User: The target is an N-acetyltransferase from Naasia.

Target sequence: MTDTTAHDTTAHDSTSNAAAGVPADSTVRFDADTNRYIIELGGAYAGFSQVVLRNDQVVFIHTVIDEKFEGHGLGSRLIKAALEDVRDKGKRIVAVCPFVTAYLTKHPEWASLRDRPTSELLSSLVG

Starting nanobody, numbered sequentially: QVQLVESGGRLVQTGGSLRLSCAASGDTKGIFIMGWFRQAPGKEREFVAAIYLRYDLTYYADSVAGRFTISRDNAKNTVALQMNSLKPEDTAIYYCAALSATPRGGIKTYWGQGTQVTVSS

A model of the two together, with the target as the first chain:
Amino acid sequence: MTDTTAHDTTAHDSTSNAAAGVPADSTVRFDADTNRYIIELGGAYAGFSQVVLRNDQVVFIHTVIDEKFEGHGLGSRLIKAALEDVRDKGKRIVAVCPFVTAYLTKHPEWASLRDRPTSELLSSLVG
Amino acid sequence: QVQLVESGGRLVQTGGSLRLSCAASGDTKGIFIMGWFRQAPGKEREFVAAIYLRYDLTYYADSVAGRFTISRDNAKNTVALQMNSLKPEDTAIYYCAALSATPRGGIKTYWGQGTQVTVSS
Repeated sequence: MTDTTAHDTTAHDSTSNAAAGVPADSTVRFDADTNRYIIELGGAYAGFSQVVLRNDQVVFIHTVIDEKFEGHGLGSRLIKAALEDVRDKGKRIVAVCPFVTAYLTKHPEWASLRDRPTSELLSSLVG
Repeated sequence: QVQLVESGGRLVQTGGSLRLSCAASGDTKGIFIMGWFRQAPGKEREFVAAIYLRYDLTYYADSVAGRFTISRDNAKNTVALQMNSLKPEDTAIYYCAALSATPRGGIKTYWGQGTQVTVSS
């Protein structure tokens, strides 16, 4: 059942963020068909962060940057843009994925939007 | 296709310990979480424990926290569940599960056939 509010979400990309170590031609978008935030570099698919949408929460469960694109700061760029989109939509953040967990630890400004993963939530990921 | 094979279920006394194992085979490249669920007679299947394979990050149901430990086994694509201080309420069929990222951008869940754990008074 594909009940998404989703149309593709335009990536939230600041030029200043690109200048801070992320290539200027990187873009992040939300793909509602797959529930992924996708990062592209020069138009090439470079990685994703998989989410599950539930209630008022966006649950980050798996993040992958293709090895050909490693070393360009794309993982941090992807997560920053994804969290900004979550905030802009008035949603809360749950980090199951270790990459997102590590990002949130280094970026305490997100703490007010963060919920801990619960047993109920973890049980629902397989259902 | 991924196949999951559990082992180690048996009868034990209250207060005892038991170690379950689950081995994944087949197209396992996309698996990023493995875990354990259990189902007692007449009840719905419930979450027990999970491990994020790349980073060994673990999660536990409240009912087993502090008594059970999920870990990677010595063999690749194998996880173990160490169960200590067992109670009759832990009696169930224990199922191994794996979450895999699919090529089309979704998540696929794979299940084992289950292994019976019985905890006697």

Expert: All structures and outcomes here are model predictions, and none has been tested experimentally.

User: If we introduce Y59L and I107S, should we expect the binder to improve?

Expert: No, expect a decline. In CDR2, Y59 hydrogen-bonds to the target's V96 backbone and packs against V96, P117 and L122; leucine reaches only L122. In CDR3, serine gives up I107's packing on target Q50 and I61. The pose shifts, and either smaller side chain could be responsible.

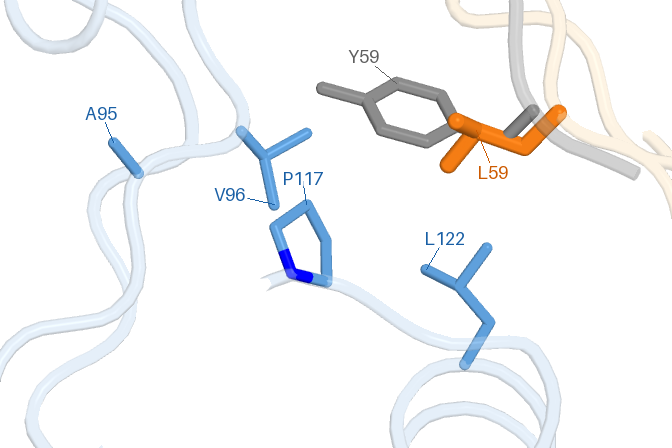
Y59L near A95, V96, P117 and L122, with old side chains gray, new ones orange and target residues blue. In every panel, a dashed line is a polar contact in that particular model; only those that persist from model to model count as bonds in the text.

User: How does L57M stack up against the incumbent, still the starting design?

Expert: Ahead in predicted binding, so it becomes the incumbent. This CDR2 position keeps target P98 and adds T101, probably because methionine's longer, flexible chain reaches further along that helix.

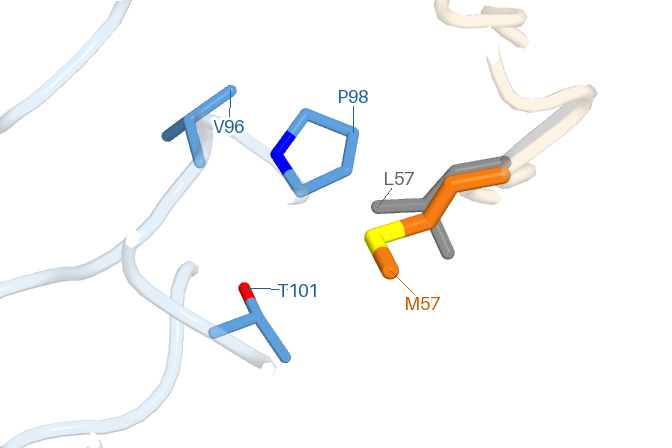
L57M beside target V96, P98 and T101.

User: Is the candidate with F32Q, G105S and G106Y a poorer binder?

Expert: Yes, it is predicted to be much poorer. In CDR1, glutamine keeps target H62 but loses I61, whose hydrophobic side chain plausibly prefers phenylalanine. In CDR3, position 105's backbone hydrogen bond moves from target Q50 to R36, while Y106 only grazes T34 and R36.

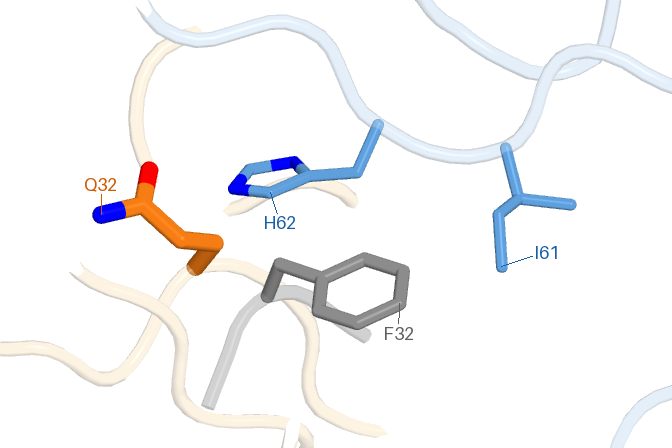
F32Q beside target I61 and H62.

User: Should I expect F32L and Y52F to leave binding intact?

Expert: No, expect a large change for the worse. Leucine at 32 also loses target I61. In CDR2, phenylalanine lacks Y52's hydroxyl for bonding to target H62 and trades C97 and P98 for V96. Both substitutions are conservative, yet both shed contacts.

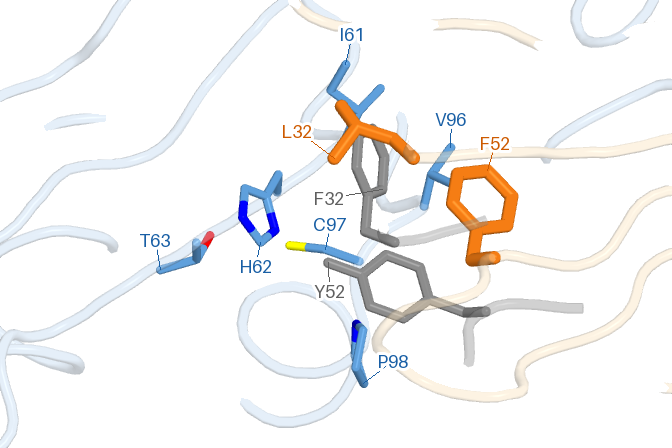
Y52F and F32L near target I61, H62, V96, C97 and P98.

User: Will P103I with I107L bind the target worse?

Expert: No, better by prediction, and both are carried forward. P103 in CDR3 merely brushes target R36, whereas isoleucine bonds to it through the backbone and packs against Y45, F48 and D66. L107 retains target Q50 and I61, and binder A101 gains F48. The added hydrophobic packing is a likely reason, though neither substitution is tried alone.

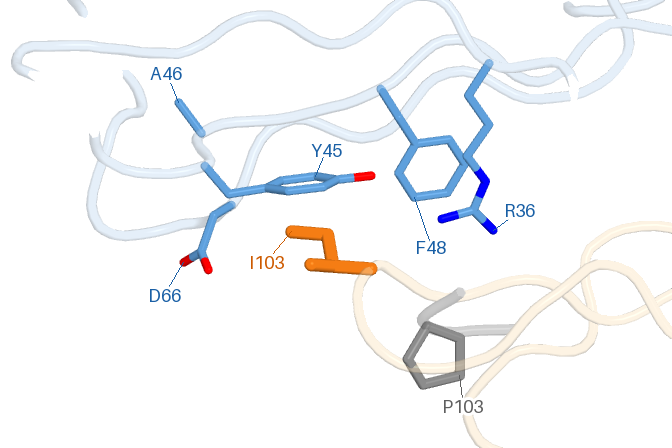
P103I near target R36, Y45, F48 and D66, with the old binder overlaid on the new pose.

User: Are Y55F and A101Y favourable together?

Expert: No, they are predicted to be unfavourable. F55 in CDR2 still rests on target P98. Y101 adds target H62 and V64 to its F48 contact, but binder I103 loses Y45, F48 and D66. The bulky ring may gain its contacts at its neighbour's expense.

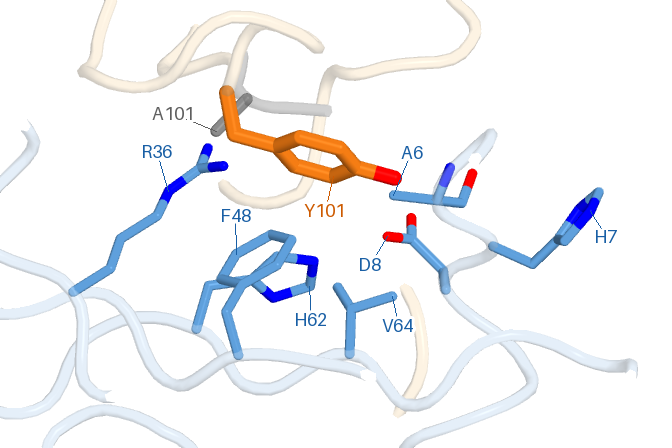
A101Y near target F48, H62 and V64, with the old binder overlaid on the new pose.

User: Should T102S with I103R improve the binder?

Expert: No, expect a decline. Both positions keep their backbone bonds to target R36, but arginine retains only Y45 of isoleucine's packing partners. A long, charged chain seems ill suited to this aromatic patch, even with target D66 nearby.

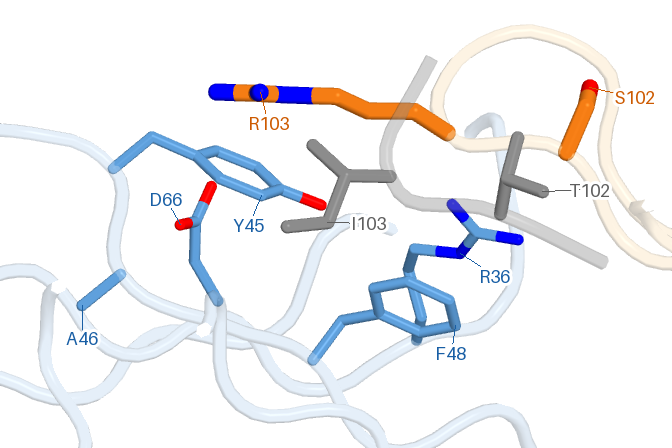
I103R and T102S near target R36, Y45, F48 and D66.

User: How does I33Y with T102S compare with the incumbent?

Expert: It is predicted to come out ahead, and takes over. I33 in CDR1 hardly reaches target V96, while the larger tyrosine packs against V126. S102 preserves the backbone bond to target R36. Binder Y52 loses its H62 bond but gains packing on I61 and V96. Since T102S also appears in the previous, losing candidate, Y33 is the likelier contributor.

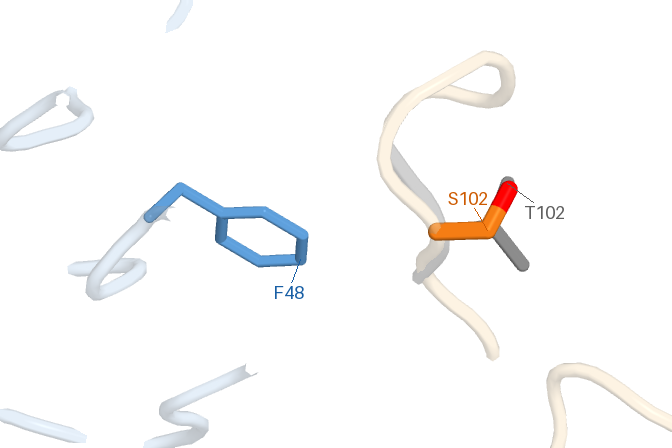
T102S beside target F48.

User: Is the R54K candidate a poorer binder?

Expert: No, it is predicted to be equivalent, so the incumbent stays. Neither positively charged residue makes a lasting target contact from this CDR2 position.

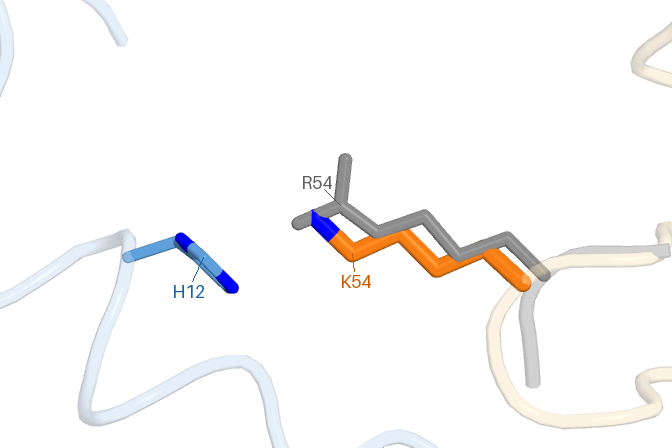
R54K with target H12.

User: Would Y52I, Y59K and S102K change binding?

Expert: Yes, greatly for the worse in the model. I52 keeps only target V96, losing I61, C97 and P98, and K59 keeps only L122. Both tyrosines' hydrogen bonds to the target backbone disappear, while K102 maintains its bond to R36. Losing two rings that both pack and bond is the probable cost.

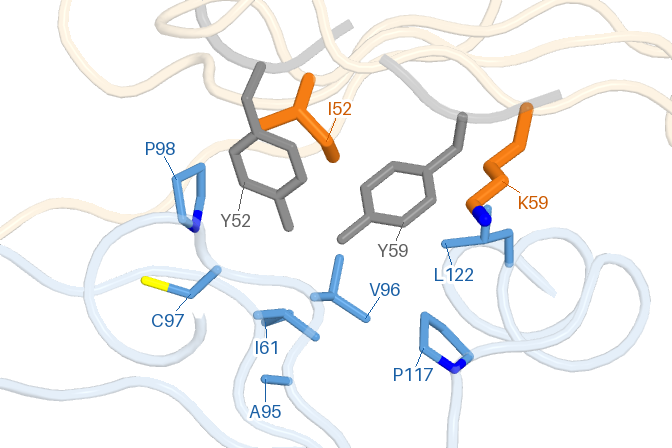
Y59K and Y52I near target I61, V96, C97, P98, P117 and L122.

User: Is I31V going to bind worse?

Expert: No, about equally by prediction, and it is not adopted. This CDR1 residue has no stable target contact with or without the extra carbon.

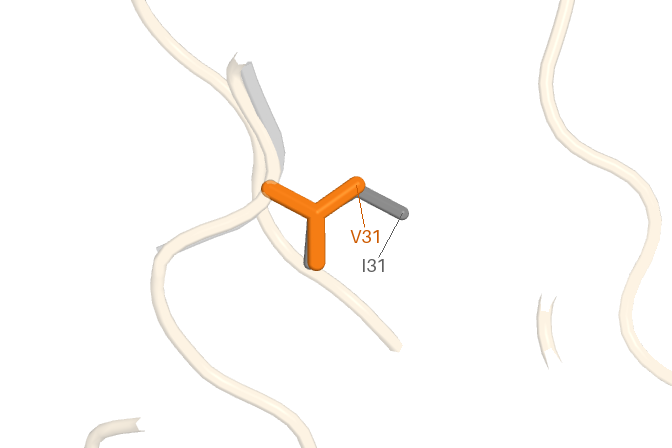
I31V, with no target residue close enough to draw.

User: Is I103H with T109F a favourable change?

Expert: No, it is predicted to be strongly unfavourable. Histidine keeps target Y45 and F48 and makes a backbone bond to R36, but loses D66. F109 in CDR3 keeps target V126 and adds G127. These modest contact changes do not explain so large a drop.

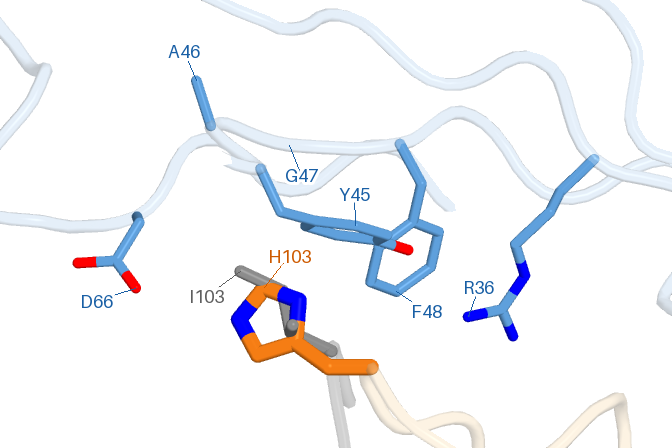
I103H near target R36, Y45, F48 and D66.

User: If we introduce L99V and S102G, should we expect improvement?

Expert: No, expect a steep decline. V99 in CDR3 still touches target V126, but G102 loses the backbone bond to R36, and binder Y52 lets go of I61. Glycine's flexibility may loosen the loop, or the shorter valine may support it less well.

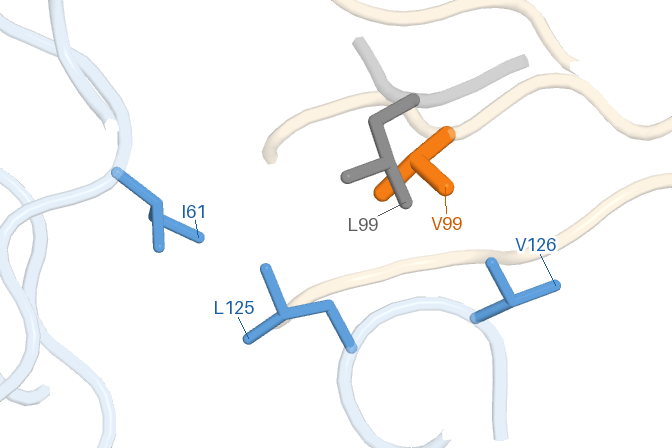
L99V near target I61, L125 and V126.

User: How does Y55D with Y59D stack up?

Expert: Behind the incumbent in predicted binding. D55 still meets target P98. D59 keeps L122 and hydrogen-bonds to S119, but abandons V96 and P117, while binder M57 loses P98 and T101. Small, charged side chains probably cover this largely nonpolar surface poorly.

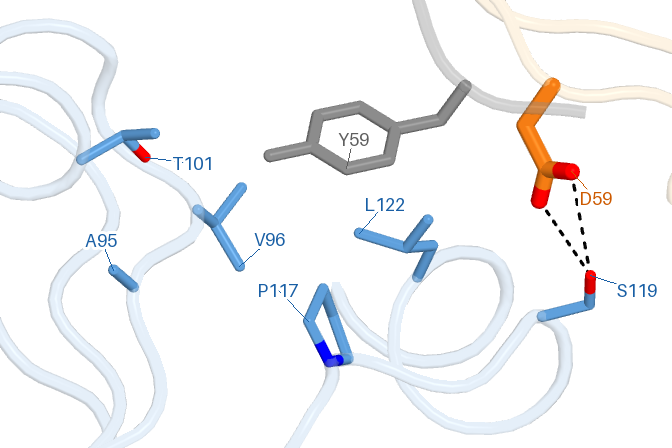
Y59D near target V96, P117, S119 and L122.

User: Is the candidate with Y52N, L99N and S102A a poorer binder?

Expert: Yes, far poorer by prediction, and its placement is too uncertain to read new contacts. The original residues engage target I61 and V96 to P98, V126, and R36, respectively. Putting polar asparagine at two hydrophobic contact sites is a plausible cause.

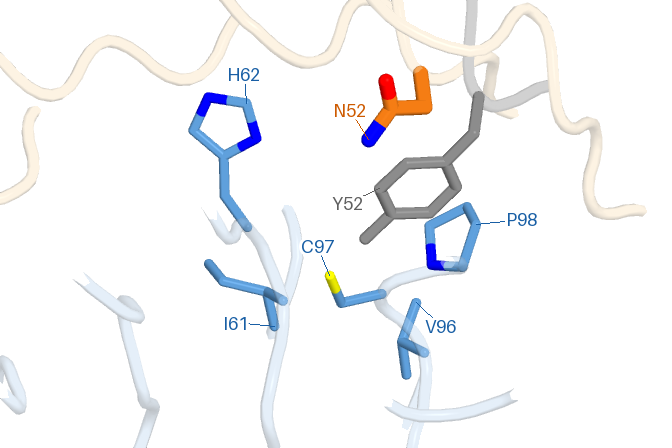
Y52N near target I61, H62, V96, C97 and P98.

User: Should R54F, S102L and I103P leave binding intact?

Expert: No, expect it to worsen sharply. F54 finds no steady partner, and L102 keeps the backbone bond to target R36. Restoring proline at 103 forfeits target Y45, F48 and D66, while binder A101 loses F48 and G105 loses its R36 bond. Much of CDR3's hold is gone, which probably explains the fall.

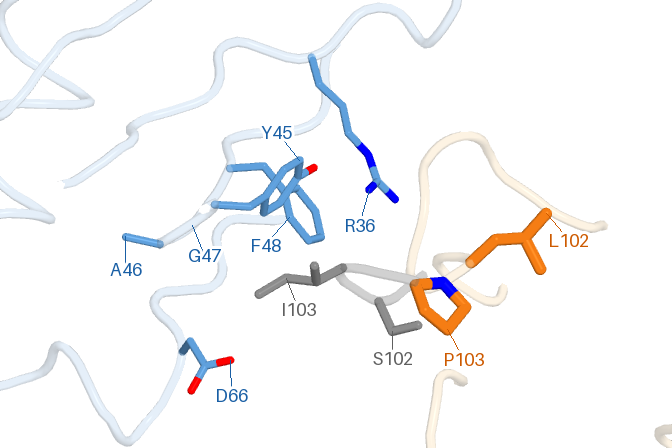
I103P and S102L near target R36, Y45, F48 and D66.

User: Will K29R, G30D and G106P together bind worse?

Expert: No, they are predicted to bind better, making this the incumbent. CDR1 positions 29 and 30 have no steady target contact before or after, and 106 still only skims target R36. The contacts do not explain the gain, although replacing two glycines might stiffen the loops.

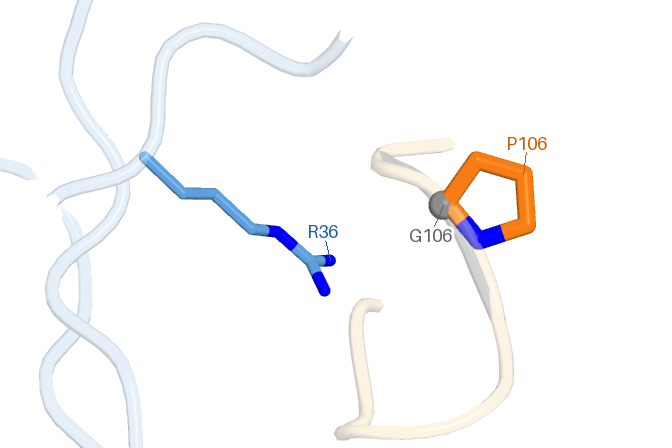
G106P beside target R36.

User: Are F32P, Y55Q and I103V favourable?

Expert: No, the prediction is heavily unfavourable. P32 loses target I61, Q55 keeps P98, and the shorter V103 keeps Y45 and F48 and bonds to R36 but misses D66. Binder Y33 takes over I61 and V96 from Y52, a rearrangement that apparently does not compensate.

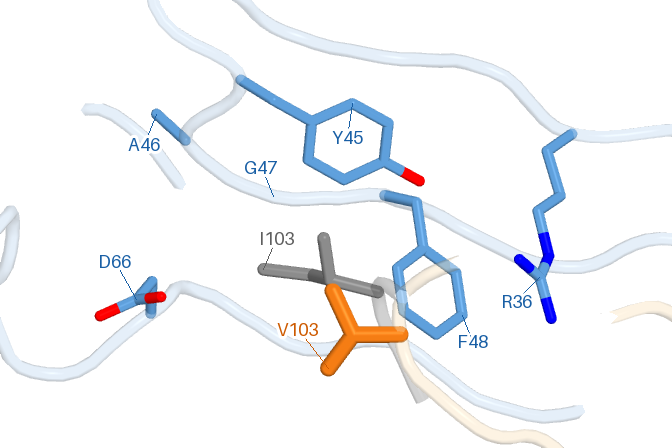
I103V near target R36, Y45, F48 and D66.

User: Which design is best overall, and what does this target want?

Expert: The best carries K29R, G30D, I33Y, L57M, T102S, P103I, G106P and I107L. It is predicted to bind far better than the start, with a confidently modelled interface.

Final sequence: QVQLVESGGRLVQTGGSLRLSCAASGDTRDIFYMGWFRQAPGKEREFVAAIYLRYDMTYYADSVAGRFTISRDNAKNTVALQMNSLKPEDTAIYYCAALSASIRGPLKTYWGQGTQVTVSS

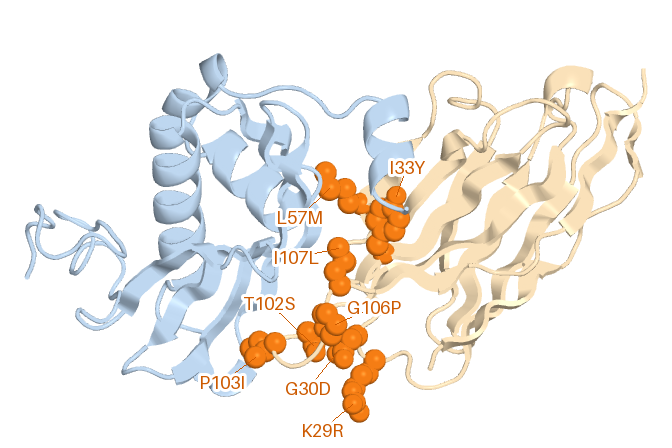
The final complex, with the target pale blue, the binder pale orange and changed side chains as orange spheres.

The predictions favour aromatic side chains in CDR1 and CDR2: F32 against target I61 and H62, and Y52 and Y59 packing around target V96 to P98 while hydrogen-bonding to the I61 and V96 backbones. Binder Y55 and M57 cover target P98, with methionine also reaching T101. Target L122, S123 and V126 meet a mostly hydrophobic face formed by binder Y33, L99, T109 and framework F37, F47 and W111.

In CDR3, they favour isoleucine at 103 against target Y45, F48 and D66, a small residue at 101, leucine or isoleucine at 107 against Q50 and I61, and backbone bonds from 102 and 105 to R36. Conservative changes at binder 31 and 54 matter little.

Most substitutions come in groups, so individual blame is uncertain, but the predictions argue against replacing F32, Y52, Y59 or I103, shortening L99 or making it polar, adding bulk at 101, or placing glycine at 102.